Side-chain edits at the interface between a nanobody and a Burkholderia protein

The starting design is a 114-residue nanobody (VHH) that sits with its second complementarity-determining region, CDR2, against a largely helical patch of the Topo IA-type catalytic domain-containing protein from Burkholderia ubonensis. All structures and binding effects described here are inferred by computation, and none has been observed experimentally.

The target sequence, which may be one domain of the protein, is: MCNSEPRLAHTLFSIQREAAVRFRYDPAATLADLHVLYERGLVSYPRTECGYLPDDQFKAAGKLVKALRGVVRVEGAQSFTVNHKFKGPAWNDARVYEHHGISPTPAGTLALVGLSDAQVNLYLLVCEAFLKLFEAPPS

The starting nanobody is: QVQLVESGGGLVQAGGSLRLSCAASGSISNPNQWGWYRQAPGKQRELVAAILRRGILVYADSVKGRFTLSRDNAKNTVYLQMNSLKPEDTAVYYCNVQAEEEYWGQGTQVTVSS

Predicted complex (target, then binder):
């Protein structure tokens, strides 16, 4: 808990920070665009301080991981390995406060058509963080 | 100032294949979307397949597994490989680019006979 943080889904703060670092997006604009994604059904509710996810959503996550694999490229020369059966520490009912971490939905990539560059980039950040939850540690 | 030149349409028997091409005759700087729509008589225009930014491929459910979209950056061209064609694929197919402005091709007829 104290010396190394578990991999978690995005909170509002963490995605605003990553978007500012990676794309220089303004935090208020990031929130507005996340709200568009939420209204389109692409991501879960974005105003959350929690990166943990409910345990019962893990079962459905494998199907979602398979759907997202062809969509999202994680940095690092394609070395990222997704194990949809790996249940990491982010899946933890006891740690979910009012809202769980921001996660993609099974809406599919057709819902991305017509979105702005910023909206697509934010969707991909949500997906990247979610897919990284399934990167098993080296044995 | 982009012109889209489509080719590859025609008449084909069910189960057959066609490859559509869309070449852009102008500079397209990082388009948000480049792909294909289709419109059958009496129906609304629908997205068939597109490449979004970051190389995201989207396909209509009705064509998944049968159609493959690819892009050749050197030729500034996208291709739609259409396999296992069905009569319900009969439509006018339009190339579409969304960038700072939106561009459409003239359309190419695809007719799939039973």
């Amino acid at each position: 808990m104290c010396n190394s943080e578990p991999r978690l889904a995005h909170t509002l703060f963490s995605i605003q920070r990553e978007a500012a670092v990676r794309f220089r997006y303004d935090p208020a604009a990031t929130l507005a665009d996340l709200h568009v994604l939420y209204e389109r059904g692409l991501v879960s509710y974005p105003r959350t301080e929690c990166g943990y996810l409910p345990d019962d959503q893990f079962k459905a996550a494998g199907k979602l991981v398979k759907a997202l694999r062809g969509v999202v490229r994680v940095e690092g020369a394609q070395s990222f390995t997704v194990n949809h059966k790996f249940k990491g520490p982010a899946w933890n009912d006891a740690r979910v406060y009012e809202h769980h971490g921001i996660s993609p939905t099974p809406a599919g990539t057709l819902a991305l058509v017509g979105l702005s560059d910023a909206q697509v980039n934010l969707y991909l950040l949500v997906c990247e963080a979610f897919l990284k939850l399934f990167e098993a540690p080296p044995s | 100032q982009v012109q889209l030149v489509e080719s590859g349409g025609g008449l084909v028997q069910a189960g057959g294949s066609l490859r559509l091409s869309c070449a852009a005759s102008g500079s397209i700087s990082n388009p948000n979307q480049w792909g294909w729509y289709r419109q059958a008589p009496g129906k609304q225009r629908e997205l068939v397949a597109a490449i979004l930014r970051r190389g995201i491929l989207v396909y209509a459910d009705s064509v998944k597994g049968r159609f493959t979209l690819s892009r050749d950056n050197a030729k500034n061209t996208v291709y739609l490989q259409m396999n296992s064609l069905k009569p319900e694929d009969t439509a006018v197919y339009y190339c579409n680019v969304q960038a700072e402005e939106e561009y459409w091709g003239q359309g190419t007829q695809v007719t799939v006979s039973s």

Residues are numbered sequentially along each chain, without an antibody numbering scheme. The binder's Leu52 rests on the target's Leu112, Val58 rests on Thr109, and Ile56 lies among the target's Val71, Thr109, Leu112 and Leu124. Beside these mostly nonpolar contacts, the binder's Arg53 forms a salt bridge with Asp117, while Arg54 lies against the target's Leu124 and near the like charge of its Arg22. Each step edits the best design so far, called the parent, and is compared with it.

If the edit R53V is made, binding to the target is likely to be better. The binder gives up its salt bridge, but valine stays against the target's Asp117 and also meets Val120, while the binder's Ile56 loses contact with Val71. An exposed salt bridge often contributes little, because both charges must shed water, so a compact nonpolar contact may be the better bargain in this version of the loop. The variant becomes the parent.

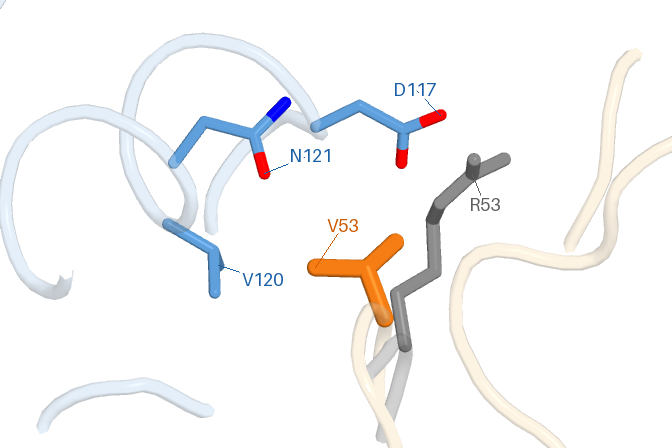
R53V beside the target's Asp117, Val120 and Asn121, with the old side chain in gray, the new one in orange and target residues in blue. Throughout, dashed lines are the polar contacts of just the one model drawn; some don't hold up in repeat predictions, and the text doesn't count them.

For binding to the target, the pair Q33Y and L57F is predicted to be very harmful. In the parent, Gln33 of CDR1 only grazes the target's Val113 and Gly114, and Leu57 only grazes Thr109. With both aromatic rings present, the nanobody cannot be placed reliably on the target. The added bulk may be hard to accommodate, but neither edit can be blamed alone, and both are dropped.

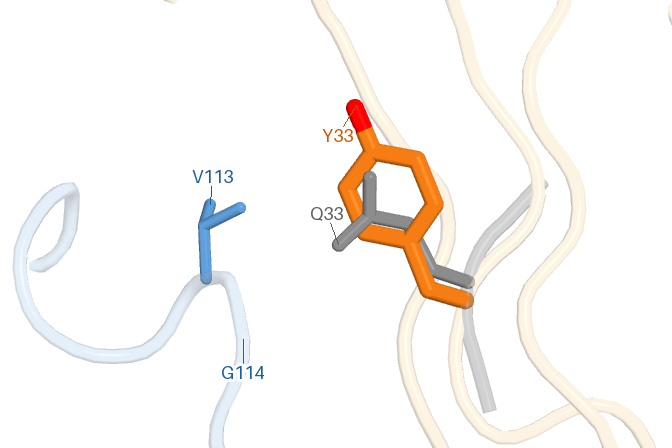
Q33Y with the target's Val113 and Gly114.

In a word, the prediction for I56W is worse. The parent's Ile56 fits against the target's Leu112 and Leu124, whereas the tryptophan variant has no dependable binding position from which to read contacts. Both side chains are hydrophobic, which suggests that the trouble lies in the size and flat shape of the indole ring. Isoleucine stays.

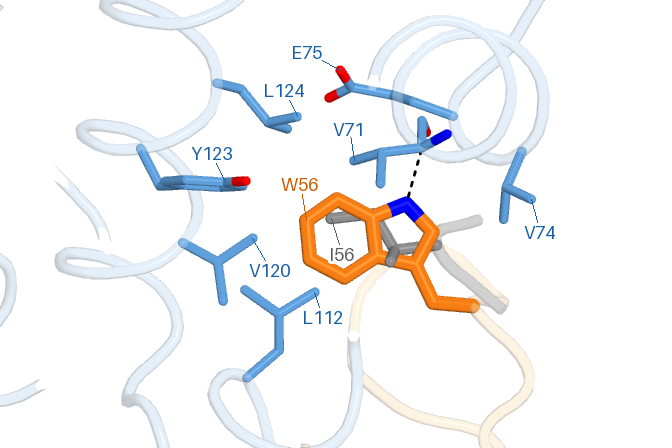
I56W among the target's Val71, Leu112, Val120, Tyr123 and Leu124.

When V53E is put into the binder, predicted affinity for the target falls sharply. Val53 lies against the target's Asp117 and Val120, and with glutamate in its place the complex is no longer modelled with confidence. A plausible reason is that the edit brings a negative charge up to the aspartate while removing a nonpolar partner for Val120. The parent is kept.

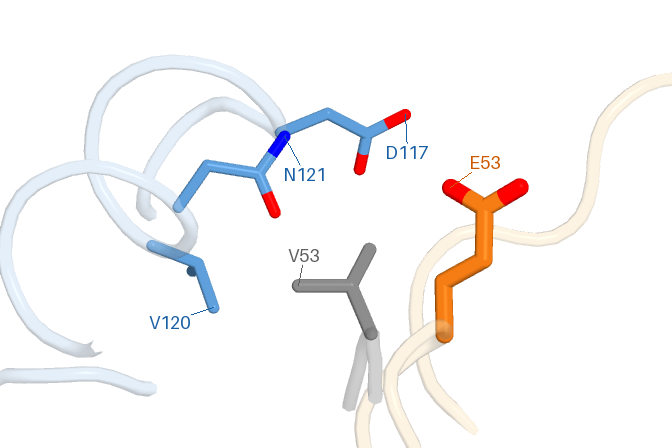
V53E with the target's Asp117, Val120 and Asn121.

If N32Y is made in CDR1, binding is likely to be comparable to the parent's. Asn32 scarcely reaches the target's Leu115 and Asp117, while the longer tyrosine settles against Ser116 and Asp117. Elsewhere, the binder's Ile56 loses its contact with Leu112. The gain and the loss may offset each other, and the edit is not carried forward.

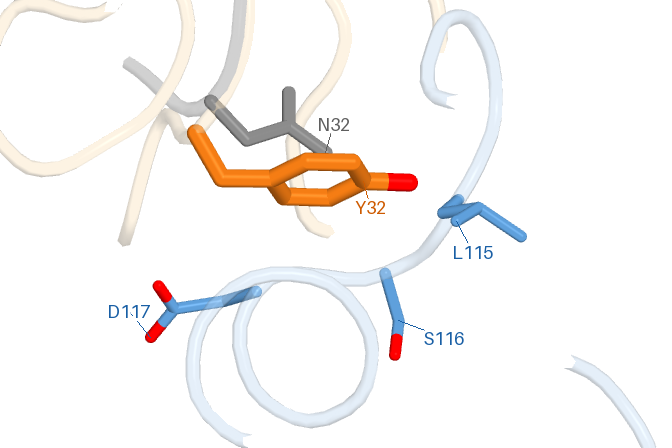
N32Y beside the target's Leu115, Ser116 and Asp117.

For binding to the target, L57I is computed to be inconsequential. The binder's leucine only brushes the target's Thr109, and isoleucine does the same. Moving the branch point of a side chain so little involved in the interface presumably changes little that the target encounters. Leu57 is retained.

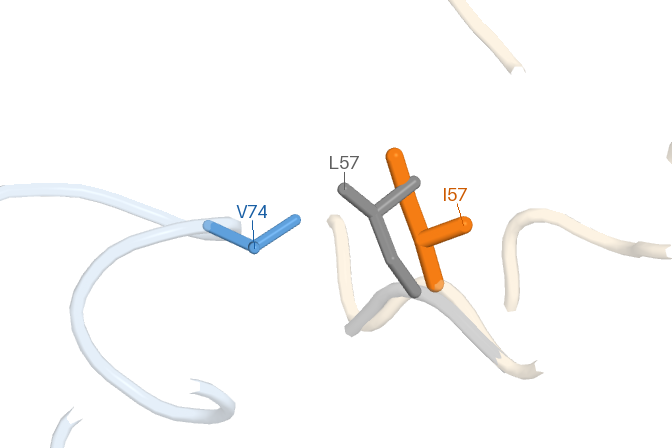
L57I with the target's Val74.

Taken together, N32K and Q33N can be summed up as worse for predicted binding. Lys32 keeps a marginal contact with the target's Asp117 but not Leu115, and the shorter Asn33 keeps one with Gly114 but not Val113. The lysine forms no salt bridge, despite the acid nearby. Such faint contacts do not clearly explain the decline, and the parent stands.

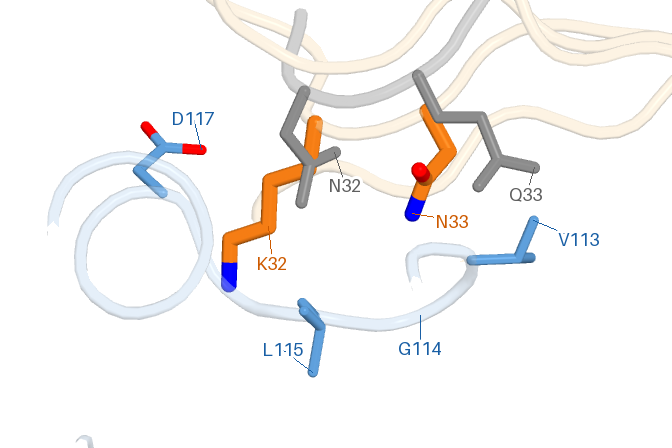
N32K and Q33N with the target's Val113, Gly114, Leu115 and Asp117.

When V53G and I56V enter the binder together, modelled affinity falls. Glycine has no side chain to fill the space against the target's Asp117 and Val120, and Val56, a carbon smaller than isoleucine, keeps Leu124 but loses Leu112. Both edits remove nonpolar surface, and glycine may also loosen the loop. This step cannot apportion the cost between them, and neither is kept.

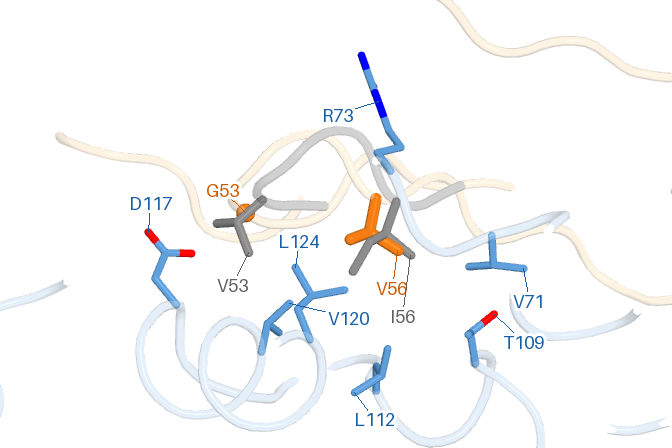
V53G and I56V among the target's Val71, Thr109, Leu112, Asp117, Val120 and Leu124.

If L52M is made, binding is likely to be poorer. The parent's Leu52 rests on the target's Leu112, but the methionine variant yields no trustworthy arrangement of the two proteins. Methionine is similarly nonpolar and of similar volume, so its longer, unbranched and more flexible chain may simply fit less well. The edit is discarded.

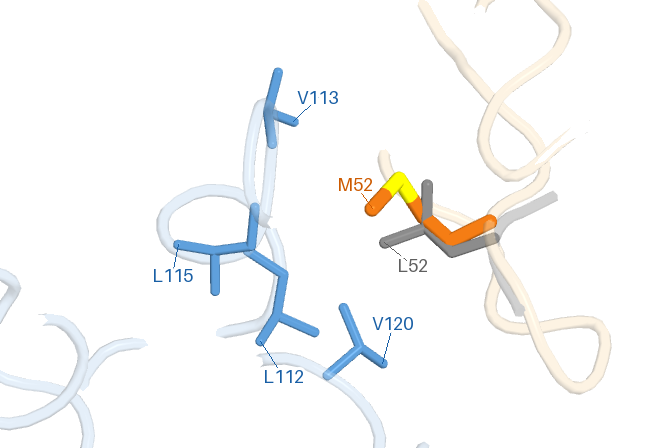
L52M with the target's Leu112, Val113, Leu115 and Val120.

At the same position, L52N is predicted to be severely harmful to binding, and again the nanobody's placement becomes uncertain. Asparagine roughly resembles leucine in shape, but it would present a polar amide to the target's Leu112. Burying an amide without hydrogen-bond partners is costly, which could account for the size of the loss. Leucine remains.

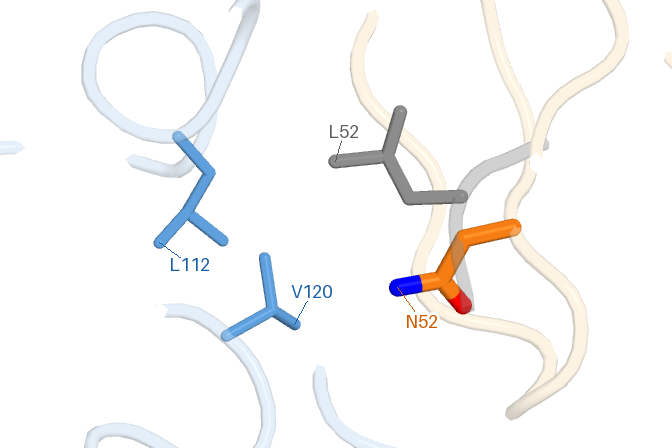
L52N, with the variant laid onto the parent's pose, beside the target's Leu112 and Val120.

The short verdict on L52F is that predicted binding is far worse. The leucine that meets the target's Leu112 gives way to a larger, rigid ring, and no convincing complex emerges. Read alongside the methionine and asparagine variants, this suggests that position 52 needs a particular size and shape as well as nonpolar character. The parent is unchanged.

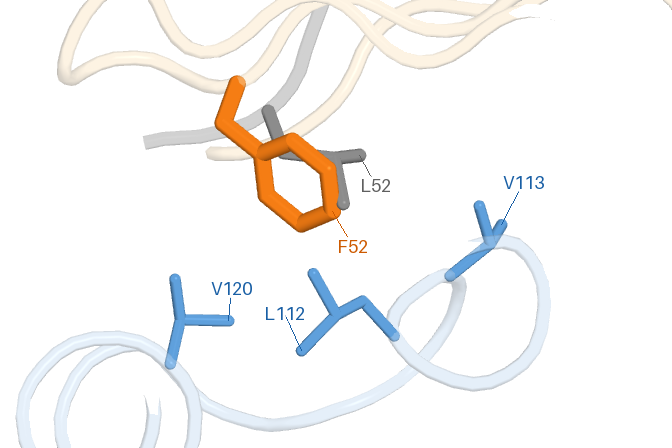
L52F with the target's Leu112, Val113 and Val120.

When V58T is put into the binder, predicted affinity rises. Val58 lies against the target's Thr109, Leu110 and Val113. Threonine, of nearly the same shape, keeps the first two contacts and adds hydrogen bonds to Thr109 and the backbone of Leu110. Meanwhile the binder's Leu52 takes up the contact with Val113, and Ile56 gains one with Thr109. Replacing a methyl with a hydroxyl probably helps because polar partners are already within reach. This variant becomes the parent.

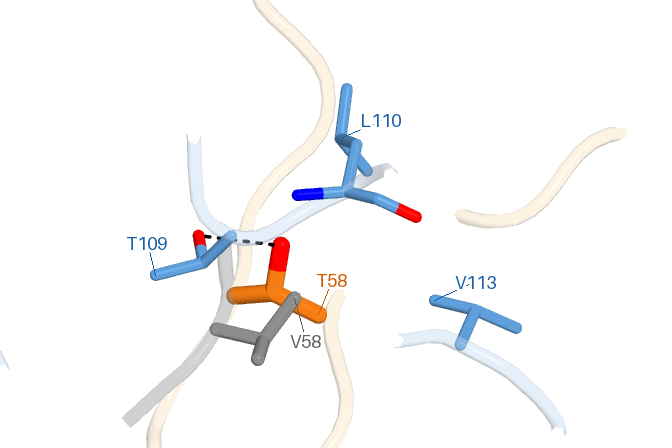
V58T beside the target's Thr109, Leu110 and Val113.

If V53R and R54Q are made together, binding is likely to be better. Arg53 exchanges valine's packing for the original salt bridge with the target's Asp117. Gln54 keeps the hydrogen bond to Asn121 and the contact with Leu124 that Arg54 makes in the parent, and adds a hydrogen bond to Asp117 and contact with Val120. In CDR1, Asn32 now lies against Asp117 and hydrogen-bonds to it, and Gln33 bonds to the backbone of the target's Gly114, although the binder's Leu52 loses Val113.

Both edits are carried forward, reversing the first step. The value of arginine at position 53 may depend on its neighbor, since a neutral glutamine avoids adjacent positive charges and takes over the contact with Val120. Because R54Q is not tested alone, the gain over this parent belongs to the pair.

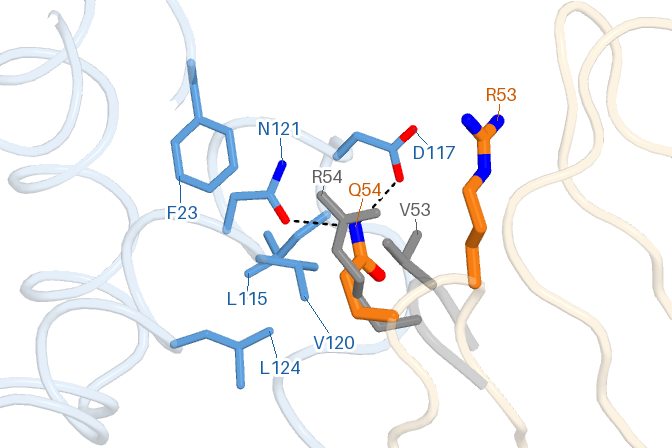
V53R and R54Q among the target's Phe23, Leu115, Asp117, Val120, Asn121 and Leu124.

For binding to the target, Q33S with T58V is expected to be very harmful. The parent's Gln33 lies against the target's Val113 and hydrogen-bonds to the backbone of Gly114 and Leu115, whereas the short serine makes no lasting contact. Val58 touches Thr109, Leu110 and Val113 but cannot supply threonine's hydrogen bonds. The binder's Asn32, Ala50 and Ile56 also lose their packing against Asp117, Val113 and Val71, respectively. Removing polar anchors at two separate sites probably loosens the whole interface, and both edits are rejected.

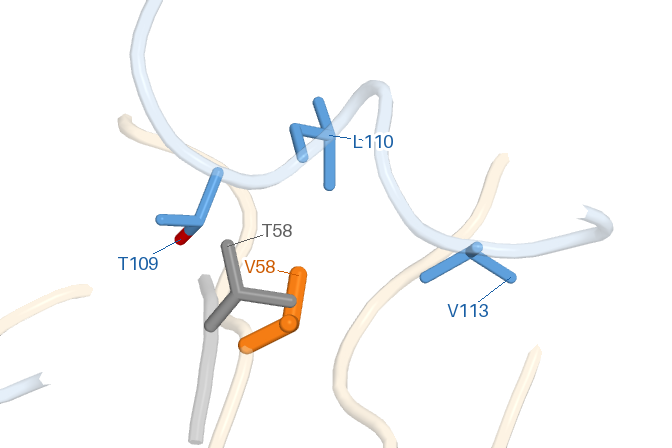
T58V with the target's Thr109, Leu110 and Val113.

In a word, the computed outcome of L52I with L57Y is worse. Ile52 keeps leucine's contacts with the target's Leu112 and Val120 and adds Val113, while Tyr57, like the leucine before it, hardly reaches Thr109. The binder's Arg53 gains hydrogen bonds to Asn121 and the backbone of Asp117, but Gln54 loses its bonds to Asp117 and Asn121 and its contact with Val120. The disturbance of Gln54 may outweigh the gains, though it cannot be traced to either edit alone. The parent is kept.

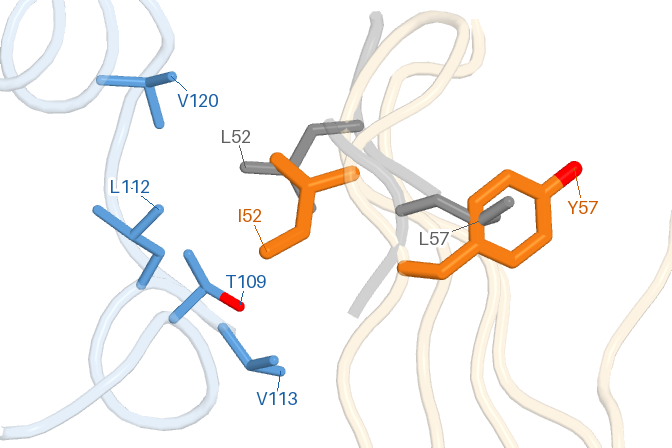
L52I and L57Y with the target's Thr109, Leu112, Val113 and Val120.

When I56V is put into the binder by itself, predicted affinity holds. Valine keeps the contacts with the target's Thr109 and Leu124 and gives up those with Val71 and Leu112, apparently at little cost. This hints that glycine was the more damaging part of the earlier pairing of V53G and I56V, although the parent has since changed. With no clear gain, Ile56 stays.

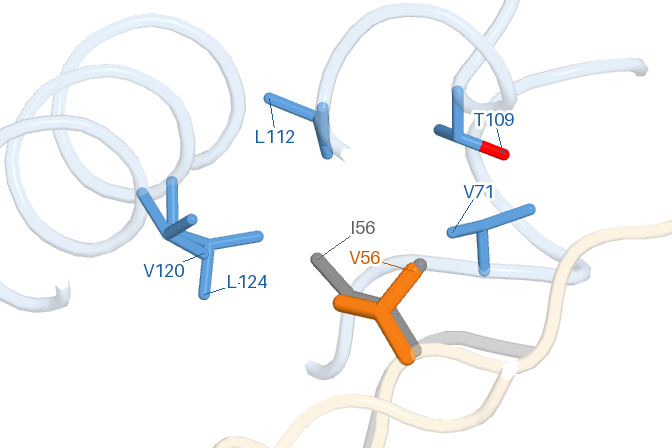
I56V among the target's Val71, Thr109, Leu112, Val120 and Leu124.

If G55T is made, binding is likely to be much poorer. Gly55 only skims the target's Val71 and Arg73, and threonine makes fuller contact with Arg73. However, the binder's Arg53 loses its salt bridge with Asp117, instead meeting Val120 and hydrogen-bonding to Asn121. Its Leu52 shifts from Val120 to Val113, and Ala50 loses Val113. Glycine permits backbone angles that are difficult for threonine, so the edit may reshape the CDR2 turn. It is not kept.

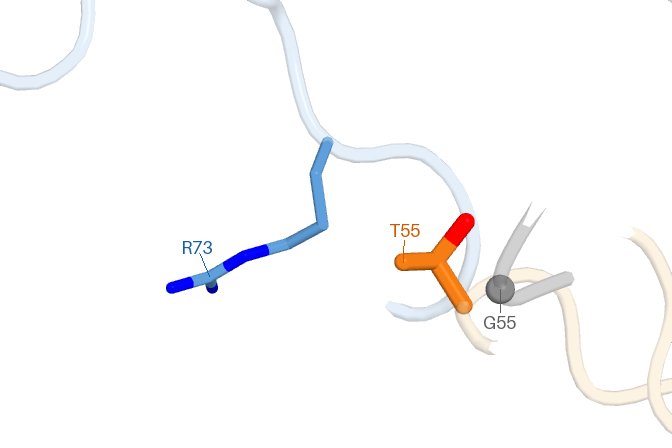
G55T beside the target's Arg73.

The best design overall is the one produced by V53R and R54Q after V58T. With position 53 back to arginine, it differs from the start only by R54Q and V58T, yet it is predicted to bind far better, and its interface is modelled with confidence.

Its sequence is: QVQLVESGGGLVQAGGSLRLSCAASGSISNPNQWGWYRQAPGKQRELVAAILRQGILTYADSVKGRFTLSRDNAKNTVYLQMNSLKPEDTAVYYCNVQAEEEYWGQGTQVTVSS

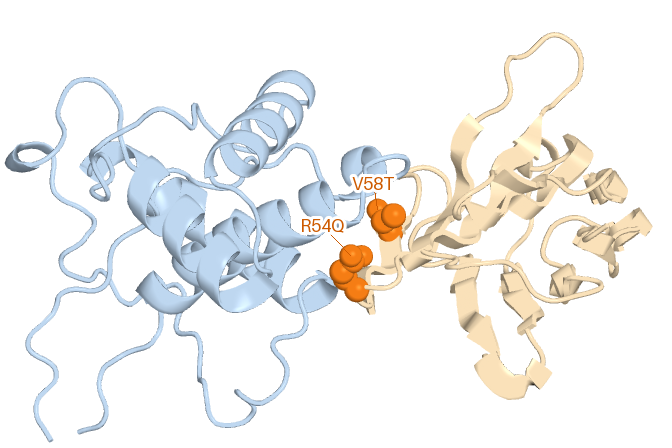
The whole final complex, with the target in pale blue, the binder in pale orange and the side chains that differ from the start as orange spheres.

Against this target, the predictions favor a compact aliphatic center flanked by hydrogen bonds. At the center, the binder's Leu52 meets the target's Leu112 and Val120, and Ile56 meets Val71, Thr109, Leu112 and Leu124, with valine tolerated in its place. The binder's Ala50 and framework Leu47 help cover Val113, and Leu47 also reaches Leu110. On one flank, position 58 does better with threonine, which bonds to Thr109 and the Leu110 backbone. On the other, the favored arrangement surrounds the target's Asp117 with Asn32, Arg53 and a neutral Gln54 that also bonds to Asn121, while Gln33 is long enough to reach the backbone of Gly114 and Leu115.

The predictions argue against replacing Leu52 with a polar, flexible or aromatic residue, and against tryptophan at 56, glutamate at 53 or threonine in place of Gly55. Every pair of edits that replaces Gln33 also fares worse, and no tested change at 57 brings a gain. They favor additional contacts only where the existing packing and polar network remain largely intact.